Student: The target is the flagellar protein FliT from Piscirickettsiaceae: MSADLRTTRMRLLSHSKNMVNAAQSHDWEAFEMLNSAWPEMLEHANEQFGSDLIDLQSELLEDNQQIQASIEQAQTDLTKELQSNTQRFHRLQAYLK

The starting binder is a nanobody: EVQLVESGGGLVQPGGSLRLSCAASRFTISSNAMYWVRQAPGKGLEWVSEIKGSDGSTKYPDSVKGRFTISRDNAKNTLYLQMNSLRPEDTAVYYCAALGAPKGPYYGPGNGVYRGQGTLVTVSS

Structure prediction before any mutation:
Amino acid sequence: MSADLRTTRMRLLSHSKNMVNAAQSHDWEAFEMLNSAWPEMLEHANEQFGSDLIDLQSELLEDNQQIQASIEQAQTDLTKELQSNTQRFHRLQAYLK
Amino acid sequence: EVQLVESGGGLVQPGGSLRLSCAASRFTISSNAMYWVRQAPGKGLEWVSEIKGSDGSTKYPDSVKGRFTISRDNAKNTLYLQMNSLRPEDTAVYYCAALGAPKGPYYGPGNGVYRGQGTLVTVSS
């Protein structure tokens, strides 16, 4: 395995782990910054090394599943909060009449 | 959510042919490098074809070169693998996979790595 390929593999794995950690910690500012950089980084690596990166698939797939689960949970929590605040708003409006 | 759904697997005799399909939803096949990979019983993942999103160029390992052909229909958002001259050692679960970040409103944030559930190909007499 070439040194360039080895370095590229480690960079991809590290960045993906940082995205997982940011999402699981609900650090959405850090997550957005990492996520914005990721597509070009992976596209460049695929163009340069392609099939030599396929053994990363399982670990990157697990990371992406954890990211999606964290986002889904955050969306669910926000939806519940919005519904509760909507009910409170309507109750307060009754006092204005 | 992104979905990749493989189909077309089955039992076939040595020397036979099969065509696998991978239908994508909420994921644009033409924008990403796409792969067919396989996992034989008790073995690790092995890539068997690549098609690049940028120019549509294809690549194969020597084990399948000349026998397998990857293609896509961008209008149907579907990836294909034509497998000819099948051998017993081609027996495996075949997966359609992406190692690229999807773009657009339906793909969402994440590292862009997806794989389907797989379709079983058994080559046996």

Where do they meet?

Tutor: On a mostly helical surface of the target, including S16 and much of the stretch from F31 to E72. The nanobody's CDR3 loop supplies most contacts, while its CDR1 and framework cover target G50, S51 and I54. Numbering is sequential along each chain, with no antibody scheme. All structures and binding outcomes here are computed, not measured.

Student: Binder G112 grazes target W38 and N64, and binder Y114 grazes target Q57, L61 and N64. Would G112->S with Y114->Q, both in CDR3, tighten or loosen the grip?

Tutor: Loosen it, by prediction. No reliable binding arrangement emerges, so the loss can't be traced to either edit.

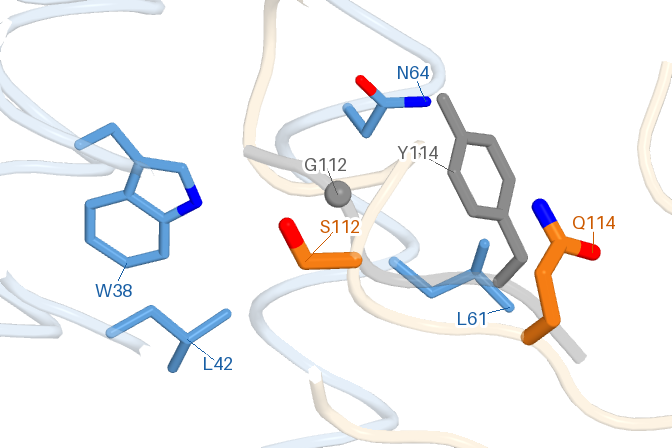
G112->S and Y114->Q near target W38, L61 and N64, with old side chains gray, new ones orange and target residues blue. Each close-up shows one of several predicted models, with close polar atoms joined by dashes; only those that persist from model to model count as bonds in the text.

Student: In CDR3, G100 lightly touches target L42 and N46. Any binding benefit from G100->F?

Tutor: None. It's a predicted liability, and the mutant's placement is uncertain. There may be too little room for a ring against that helix.

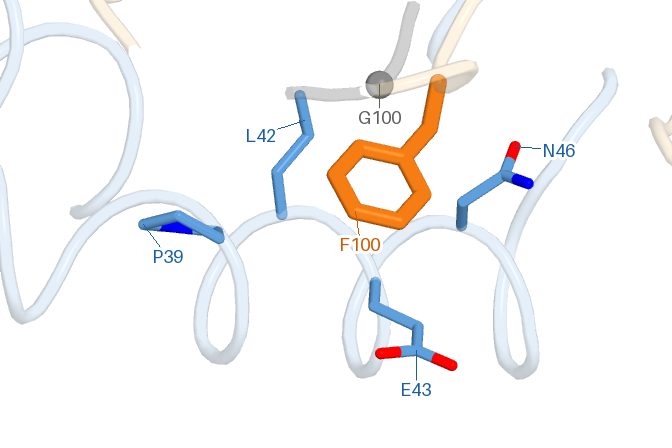
G100->F beside target P39, L42, E43 and N46.

Student: Binder Y35 rests on target G50 and I54. Binder G110's backbone hydrogen-bonds to target N35, and binder V113's to target N64, while the valine side chain meets target L60 and L61. Evaluate the effect of Y35->F, G110->I and V113->L on affinity.

Tutor: Predicted affinity decreases sharply. With no dependable model of the complex, the three effects can't be separated.

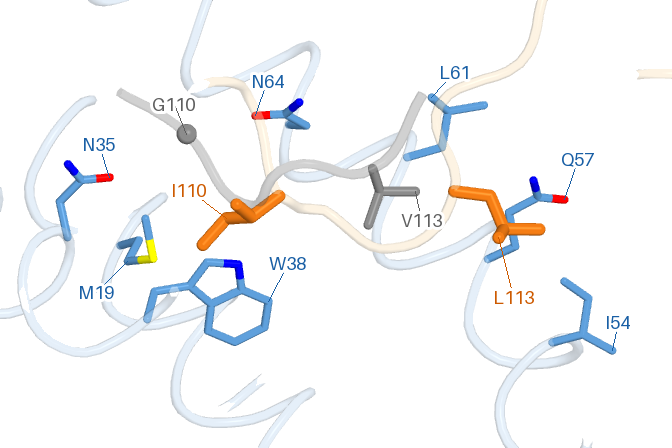
G110->I and V113->L laid onto the earlier pose, near target N35, L61 and N64.

Student: Binder L99 lies against target L53, I54 and Q57, its backbone bonded to target N46. Would L99->V, with G110->R and V113->W at those same CDR3 contacts, tighten the grip?

Tutor: It's expected to loosen greatly, with no convincing fit. Tryptophan might crowd the target's leucines, though any of the edits could be responsible.

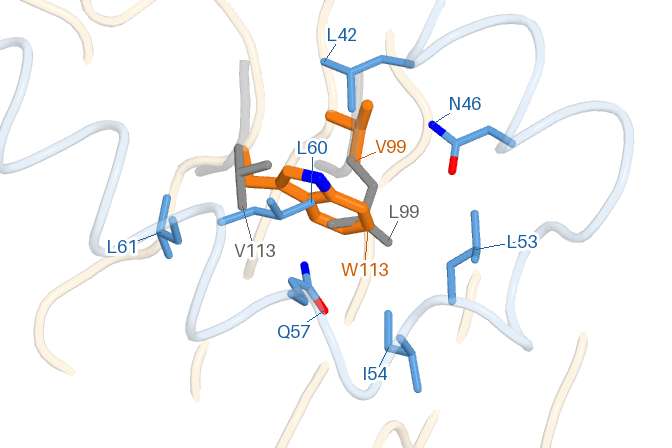
V113->W and L99->V among target N46, L53, Q57, L60 and L61.

Student: In CDR1, A33 has no steady contact, and Y35 sits on target G50 and I54. Any benefit from A33->N with Y35->W?

Tutor: Yes, a predicted benefit, and this mutant becomes the current lead. N33 brushes target N46, and W35 covers target S51 and I54. Binder Y107 and N111 gain packing against target P39 and L60 respectively, while binder L99 leaves I54. The broader ring may cover that patch better, but neither edit is tested alone.

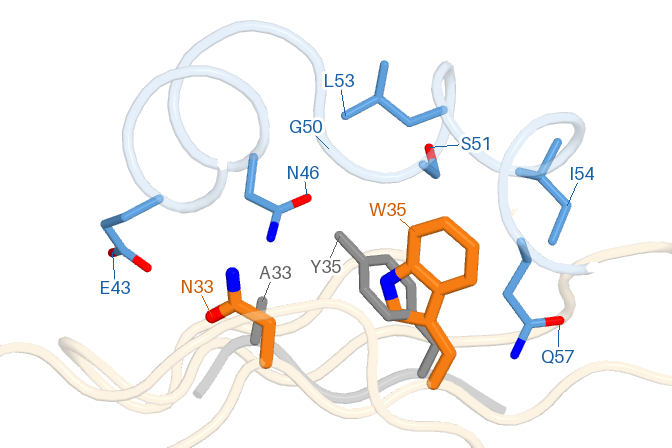
Y35->W and A33->N near target N46, S51 and I54.

Student: Binder A101 in CDR3 touches target P39. What does A101->I do to affinity?

Tutor: Computed affinity decreases. Isoleucine keeps P39 and also reaches target E43. Placing a greasy group against that charged side chain may cost more than the added contact returns.

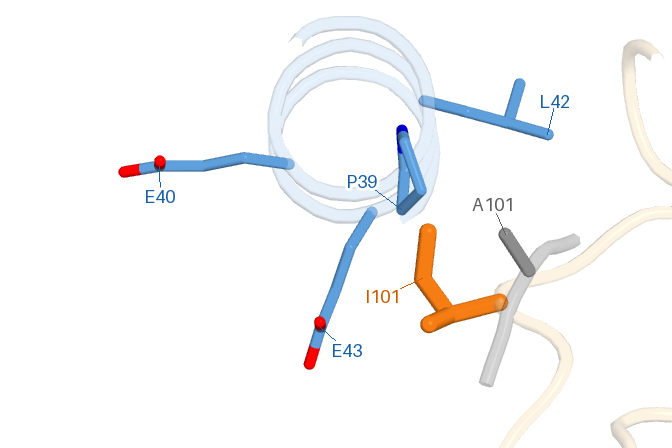
A101->I beside target P39 and E43.

Student: K59 in CDR2 has no lasting target contact. Would K59->F tighten or loosen the grip?

Tutor: Loosen it greatly, in the prediction, and the binder finds no trustworthy position. The contacts don't explain why.

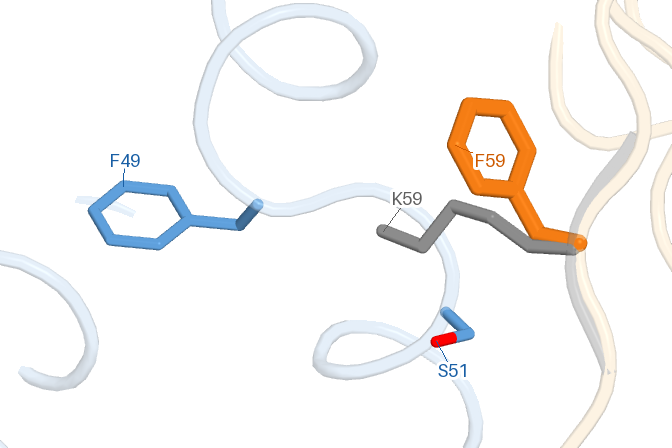
K59->F laid onto the earlier pose, near target F49 and S51.

Student: Binder K52 skims target N46 and E47, and binder G100 skims target L42. Binder P109 nestles against target F31 and I71, its backbone bonded to target Q68. Any benefit from K52->S, G100->V and P109->F?

Tutor: None. They're a large predicted liability, leaving the complex unresolved. Enlarging G100 again accompanies a loss, though giving up proline's rigidity could also matter.

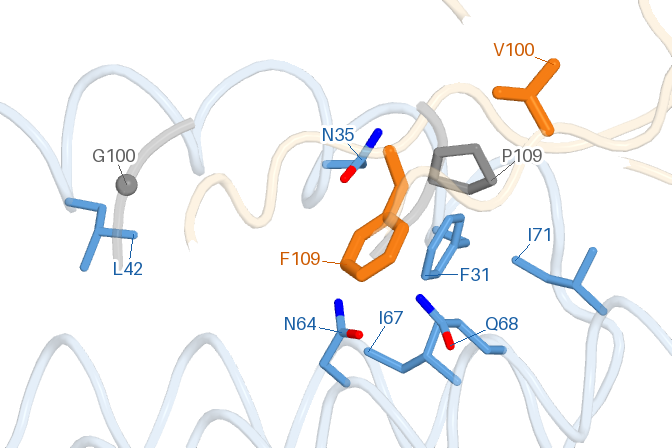
P109->F and G100->V with target F31, L42, Q68 and I71.

Student: Binder E50 has no steady contact, and binder Y107 leans on target P39. Binder N111 hydrogen-bonds to target S16, and both packs against and forms backbone-mediated bonds with target W38, L60 and N64. Evaluate E50->Y, Y107->S and N111->W.

Tutor: Predicted affinity falls steeply, and no credible pose remains. Tryptophan probably can't reproduce the small amide's bonding network, although the other edits may contribute.

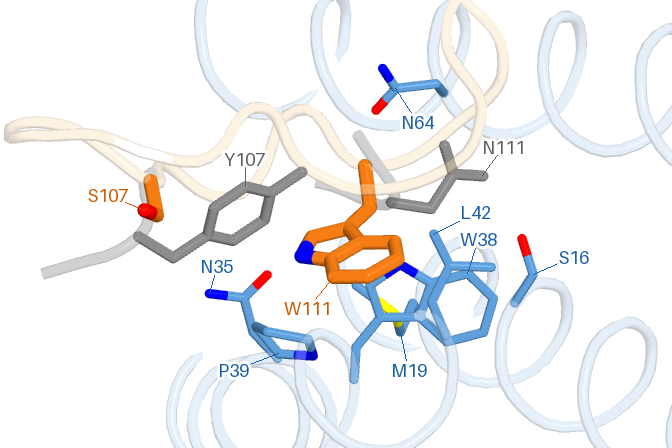
N111->W and Y107->S laid onto the earlier pose, near target S16, W38, P39 and N64.

Student: Three binder residues now make only glancing contacts: N33 with target N46, L99 with target L42, N46, L53 and L60, and Y114 with target Q57, L61, N64 and Q68. Would N33->H, L99->M and Y114->A tighten or loosen the grip?

Tutor: Tighten it, as modelled, so all three enter the current lead. H33 packs against N46, M99 bonds to N46 through its backbone and lies against Q57, and A114's backbone bonds to Q57. Binder W35 also reaches Q57, and binder L45 meets target I54. Flexible methionine and small alanine may let CDR3 settle closer, but the credit can't be divided.

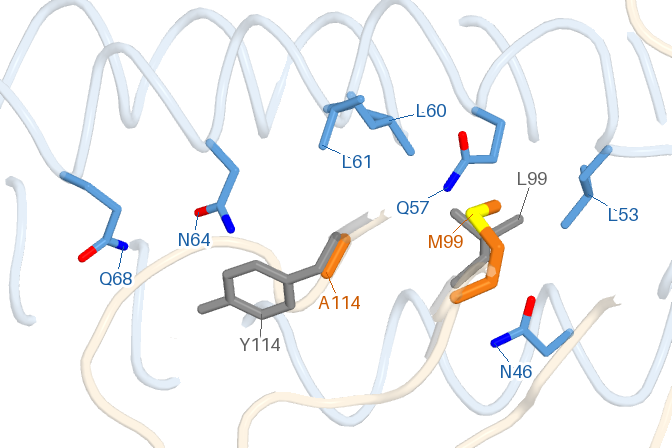
L99->M and Y114->A around target N46, Q57 and L61.

Student: Binder H33 now rests on target N46, binder P102 grazes target P39, and binder N111 keeps its network. Any benefit from H33->T, P102->E and N111->F?

Tutor: None. The predicted loss is large, with no settled placement. Phenylalanine lacks asparagine's hydrogen-bonding groups, which is one plausible cause.

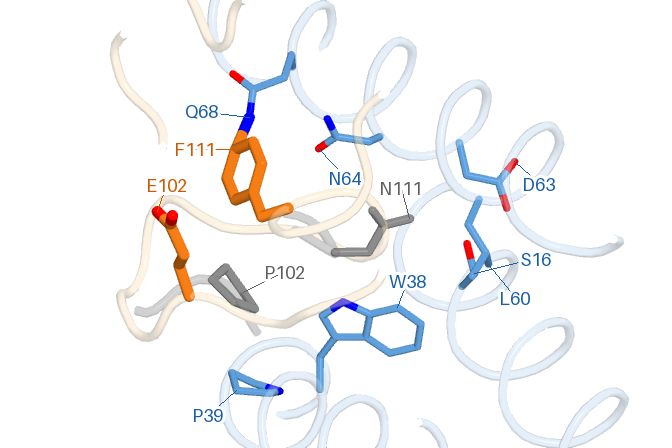
N111->F and P102->E near target S16, W38, P39 and N64.

Student: With binder H33 on target N46 and binder V113 on target L60 and L61, how do H33->G and V113->L affect affinity?

Tutor: Expected affinity drops a long way, and the pose is unreliable. Glycine removes a packing side chain, and leucine may fit less well than compact valine. Either could account for it.

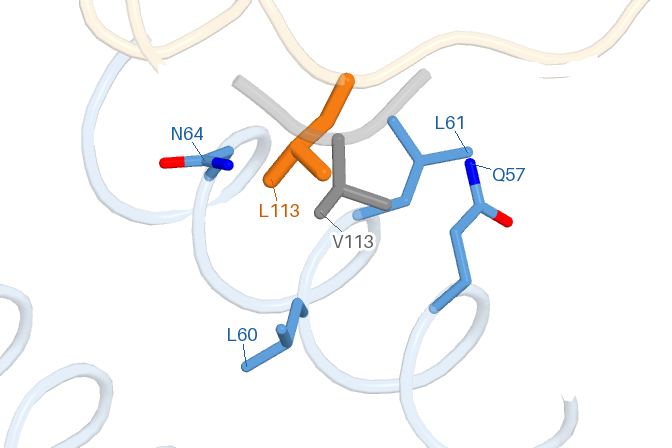
V113->L beside target Q57, L60, L61 and N64.

Student: Would H33->N alone, replacing that ring against target N46, tighten or loosen the grip?

Tutor: Tighten it, by prediction, making this the current lead. N33 now hydrogen-bonds to target E43. Binder A98's backbone and V113 gain contacts with target Q57, and binder M99 with target L53, although binder K52 and S54 lose their bonds to target E47. The smaller amide seems to suit this polar spot, suggesting that the earlier triple mutant improved despite its histidine.

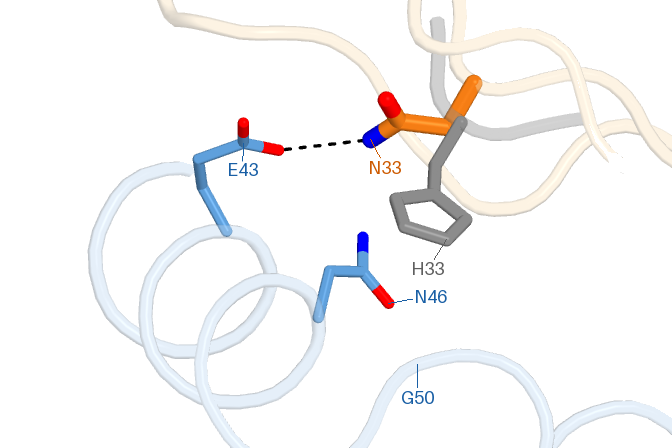
H33->N near target E43, N46 and G50.

Student: Binder N111 holds its network around target W38, binder V113 covers target Q57, L60 and L61, and binder A114's backbone bonds to Q57. Any benefit from N111->F, V113->G and A114->Y?

Tutor: None. They're a severe predicted liability, with no clear bound arrangement. Changing three closely spaced contacts probably unseats this part of CDR3.

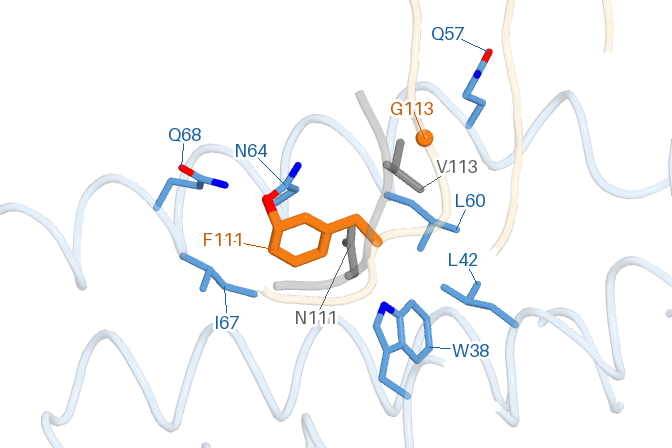
N111->F and V113->G among target W38, Q57, L60 and N64.

Student: Binder Y107 lies on target W38 and P39, and binder N111 still bonds to target S16. Evaluate Y107->F with N111->Y.

Tutor: Computed affinity decreases greatly. F107 only brushes target N35, and Y111 only brushes target W38, L42 and N64. Binder M99 gains target L42, while binder W35 loses target L53. The vanished N111 network is the likeliest cause, though that edit isn't isolated.

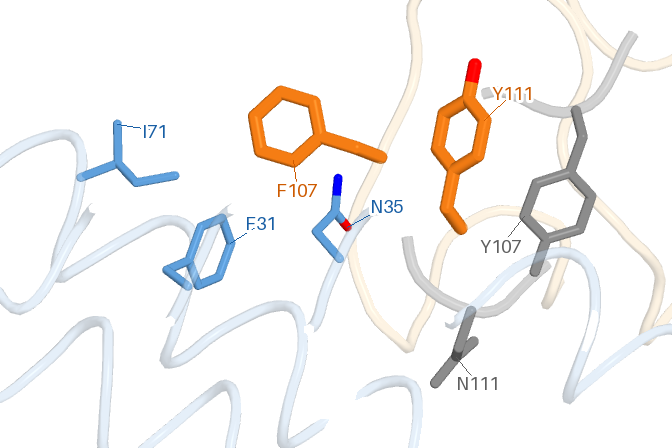
N111->Y and Y107->F near target F31, N35 and I71, with the old binder laid onto the new pose.

Student: Take binder Y107 again, on target W38 and P39, and binder G110, bonded through its backbone to target N35. Would Y107->M with G110->V tighten or loosen the grip?

Tutor: Neither, likely. Predicted binding is about the same, and the current lead stays. M107 has no steady contact, but V110 packs against target I67 and Q68, its backbone bonding to target N64. Binder P109 loses target Q68 and I71, and binder V113 loses its bond to N64. Gains and losses appear to cancel.

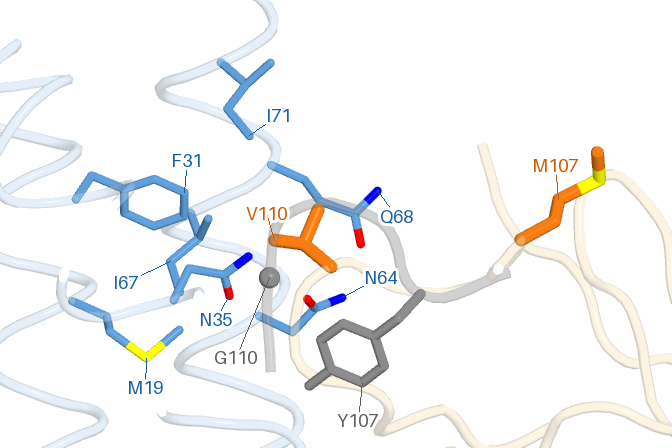
G110->V and Y107->M near target N35, N64, I67 and Q68.

Student: S54 in CDR2 has no steady contact, binder G112 skims target W38 and N64, and binder A114 bonds to target Q57. Any benefit from S54->H, G112->Y and A114->Y?

Tutor: None. Predicted binding is far weaker, and the binder shifts. H54 finds no partner, Y112 meets target P39, and Y114 keeps the backbone bond. Binder N33 loses target E43, and binder W35 trades target L53 and Q57 for new contacts with target G50 and S51. The added tyrosines may push the binder out of place.

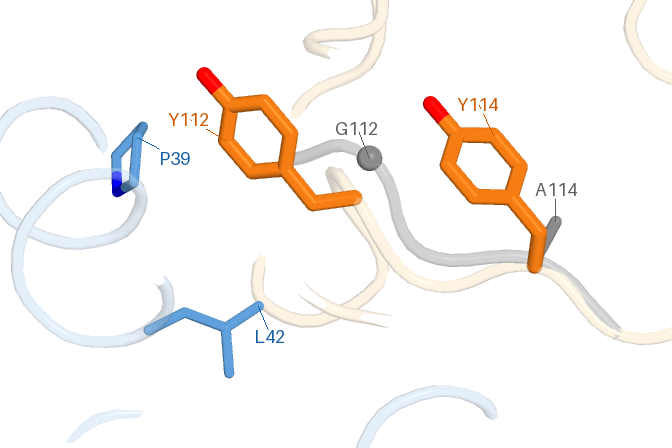
A114->Y and G112->Y near target P39 and L42, with the old binder laid onto the new pose.

Student: Binder K52 now has no steady partner, while binder N111 and V113 both engage target L60 and N64. Evaluate K52->N, N111->Y and V113->E.

Tutor: Predicted affinity decreases heavily, and no pose is convincing. Besides losing the amide, this mutant would put a charge against the target's leucines, which is probably costly.

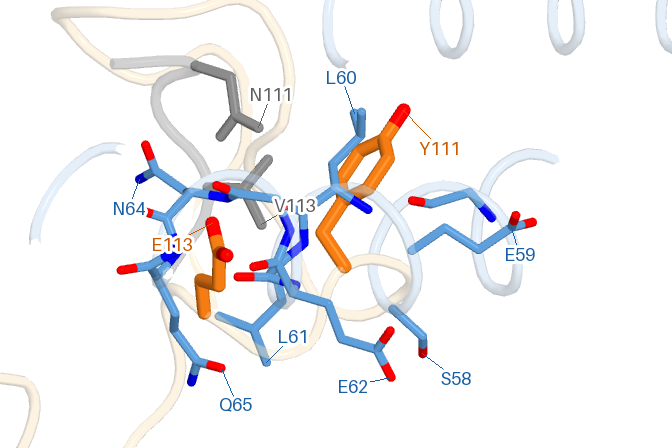
N111->Y and V113->E laid onto the earlier pose, near target L60, L61 and N64.

Student: Binder M99 lies against target L53 and Q57, its backbone bonded to target N46. Would M99->F tighten or loosen the grip?

Tutor: Loosen it greatly, as modelled. The ring touches more of the target: L42, L53, L56, Q57 and L60. But the N46 bond goes, as do the bonds from binder N33 and A98 to target E43 and Q57, and binder W35 leaves L53. The rigid ring seems to gain its packing by displacing its neighbours.

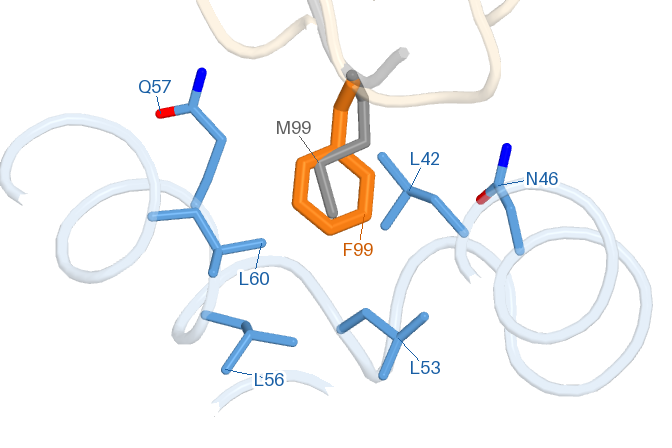
M99->F among target L42, N46, L53, L56, Q57 and L60.

Student: Which design comes out best overall?

Tutor: The current lead, which differs from the start by A33->N, Y35->W, L99->M and Y114->A. It is predicted to bind far better, with a confidently modelled interface.

Its sequence is: EVQLVESGGGLVQPGGSLRLSCAASRFTISSNNMWWVRQAPGKGLEWVSEIKGSDGSTKYPDSVKGRFTISRDNAKNTLYLQMNSLRPEDTAVYYCAAMGAPKGPYYGPGNGVARGQGTLVTVSS

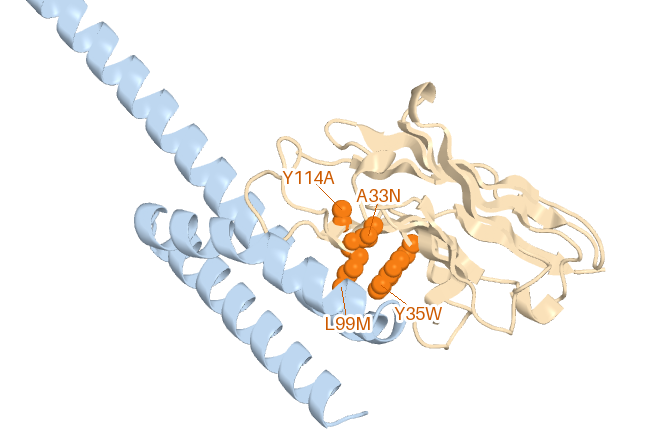
The whole final complex, with the target pale blue, the binder pale orange and side chains that differ from the start as orange spheres.

Student: So what does this target want from a binder?

Tutor: The predictions favor a closely fitting CDR3 rich in backbone hydrogen bonds. That means binder N111's small amide among target S16, W38, L60 and N64, compact, hydrophobic binder V113 on target L60 and L61, and binder P109 against target F31 and I71. Around target Q57, they favor flexible methionine at binder position 99, small alanine at 114 and broad tryptophan at 35, with asparagine at 33 facing target E43. Most of these preferences rest on combined edits, so they remain inferences.

They disfavor aromatic rings at binder positions 99 and 111, extra bulk at 100, 101 and 112, and phenylalanine at 59. Positions 107 and 110 tolerate at least one paired change. Above all, they favor packing that preserves the surrounding hydrogen bonds over a bigger side chain that simply touches more.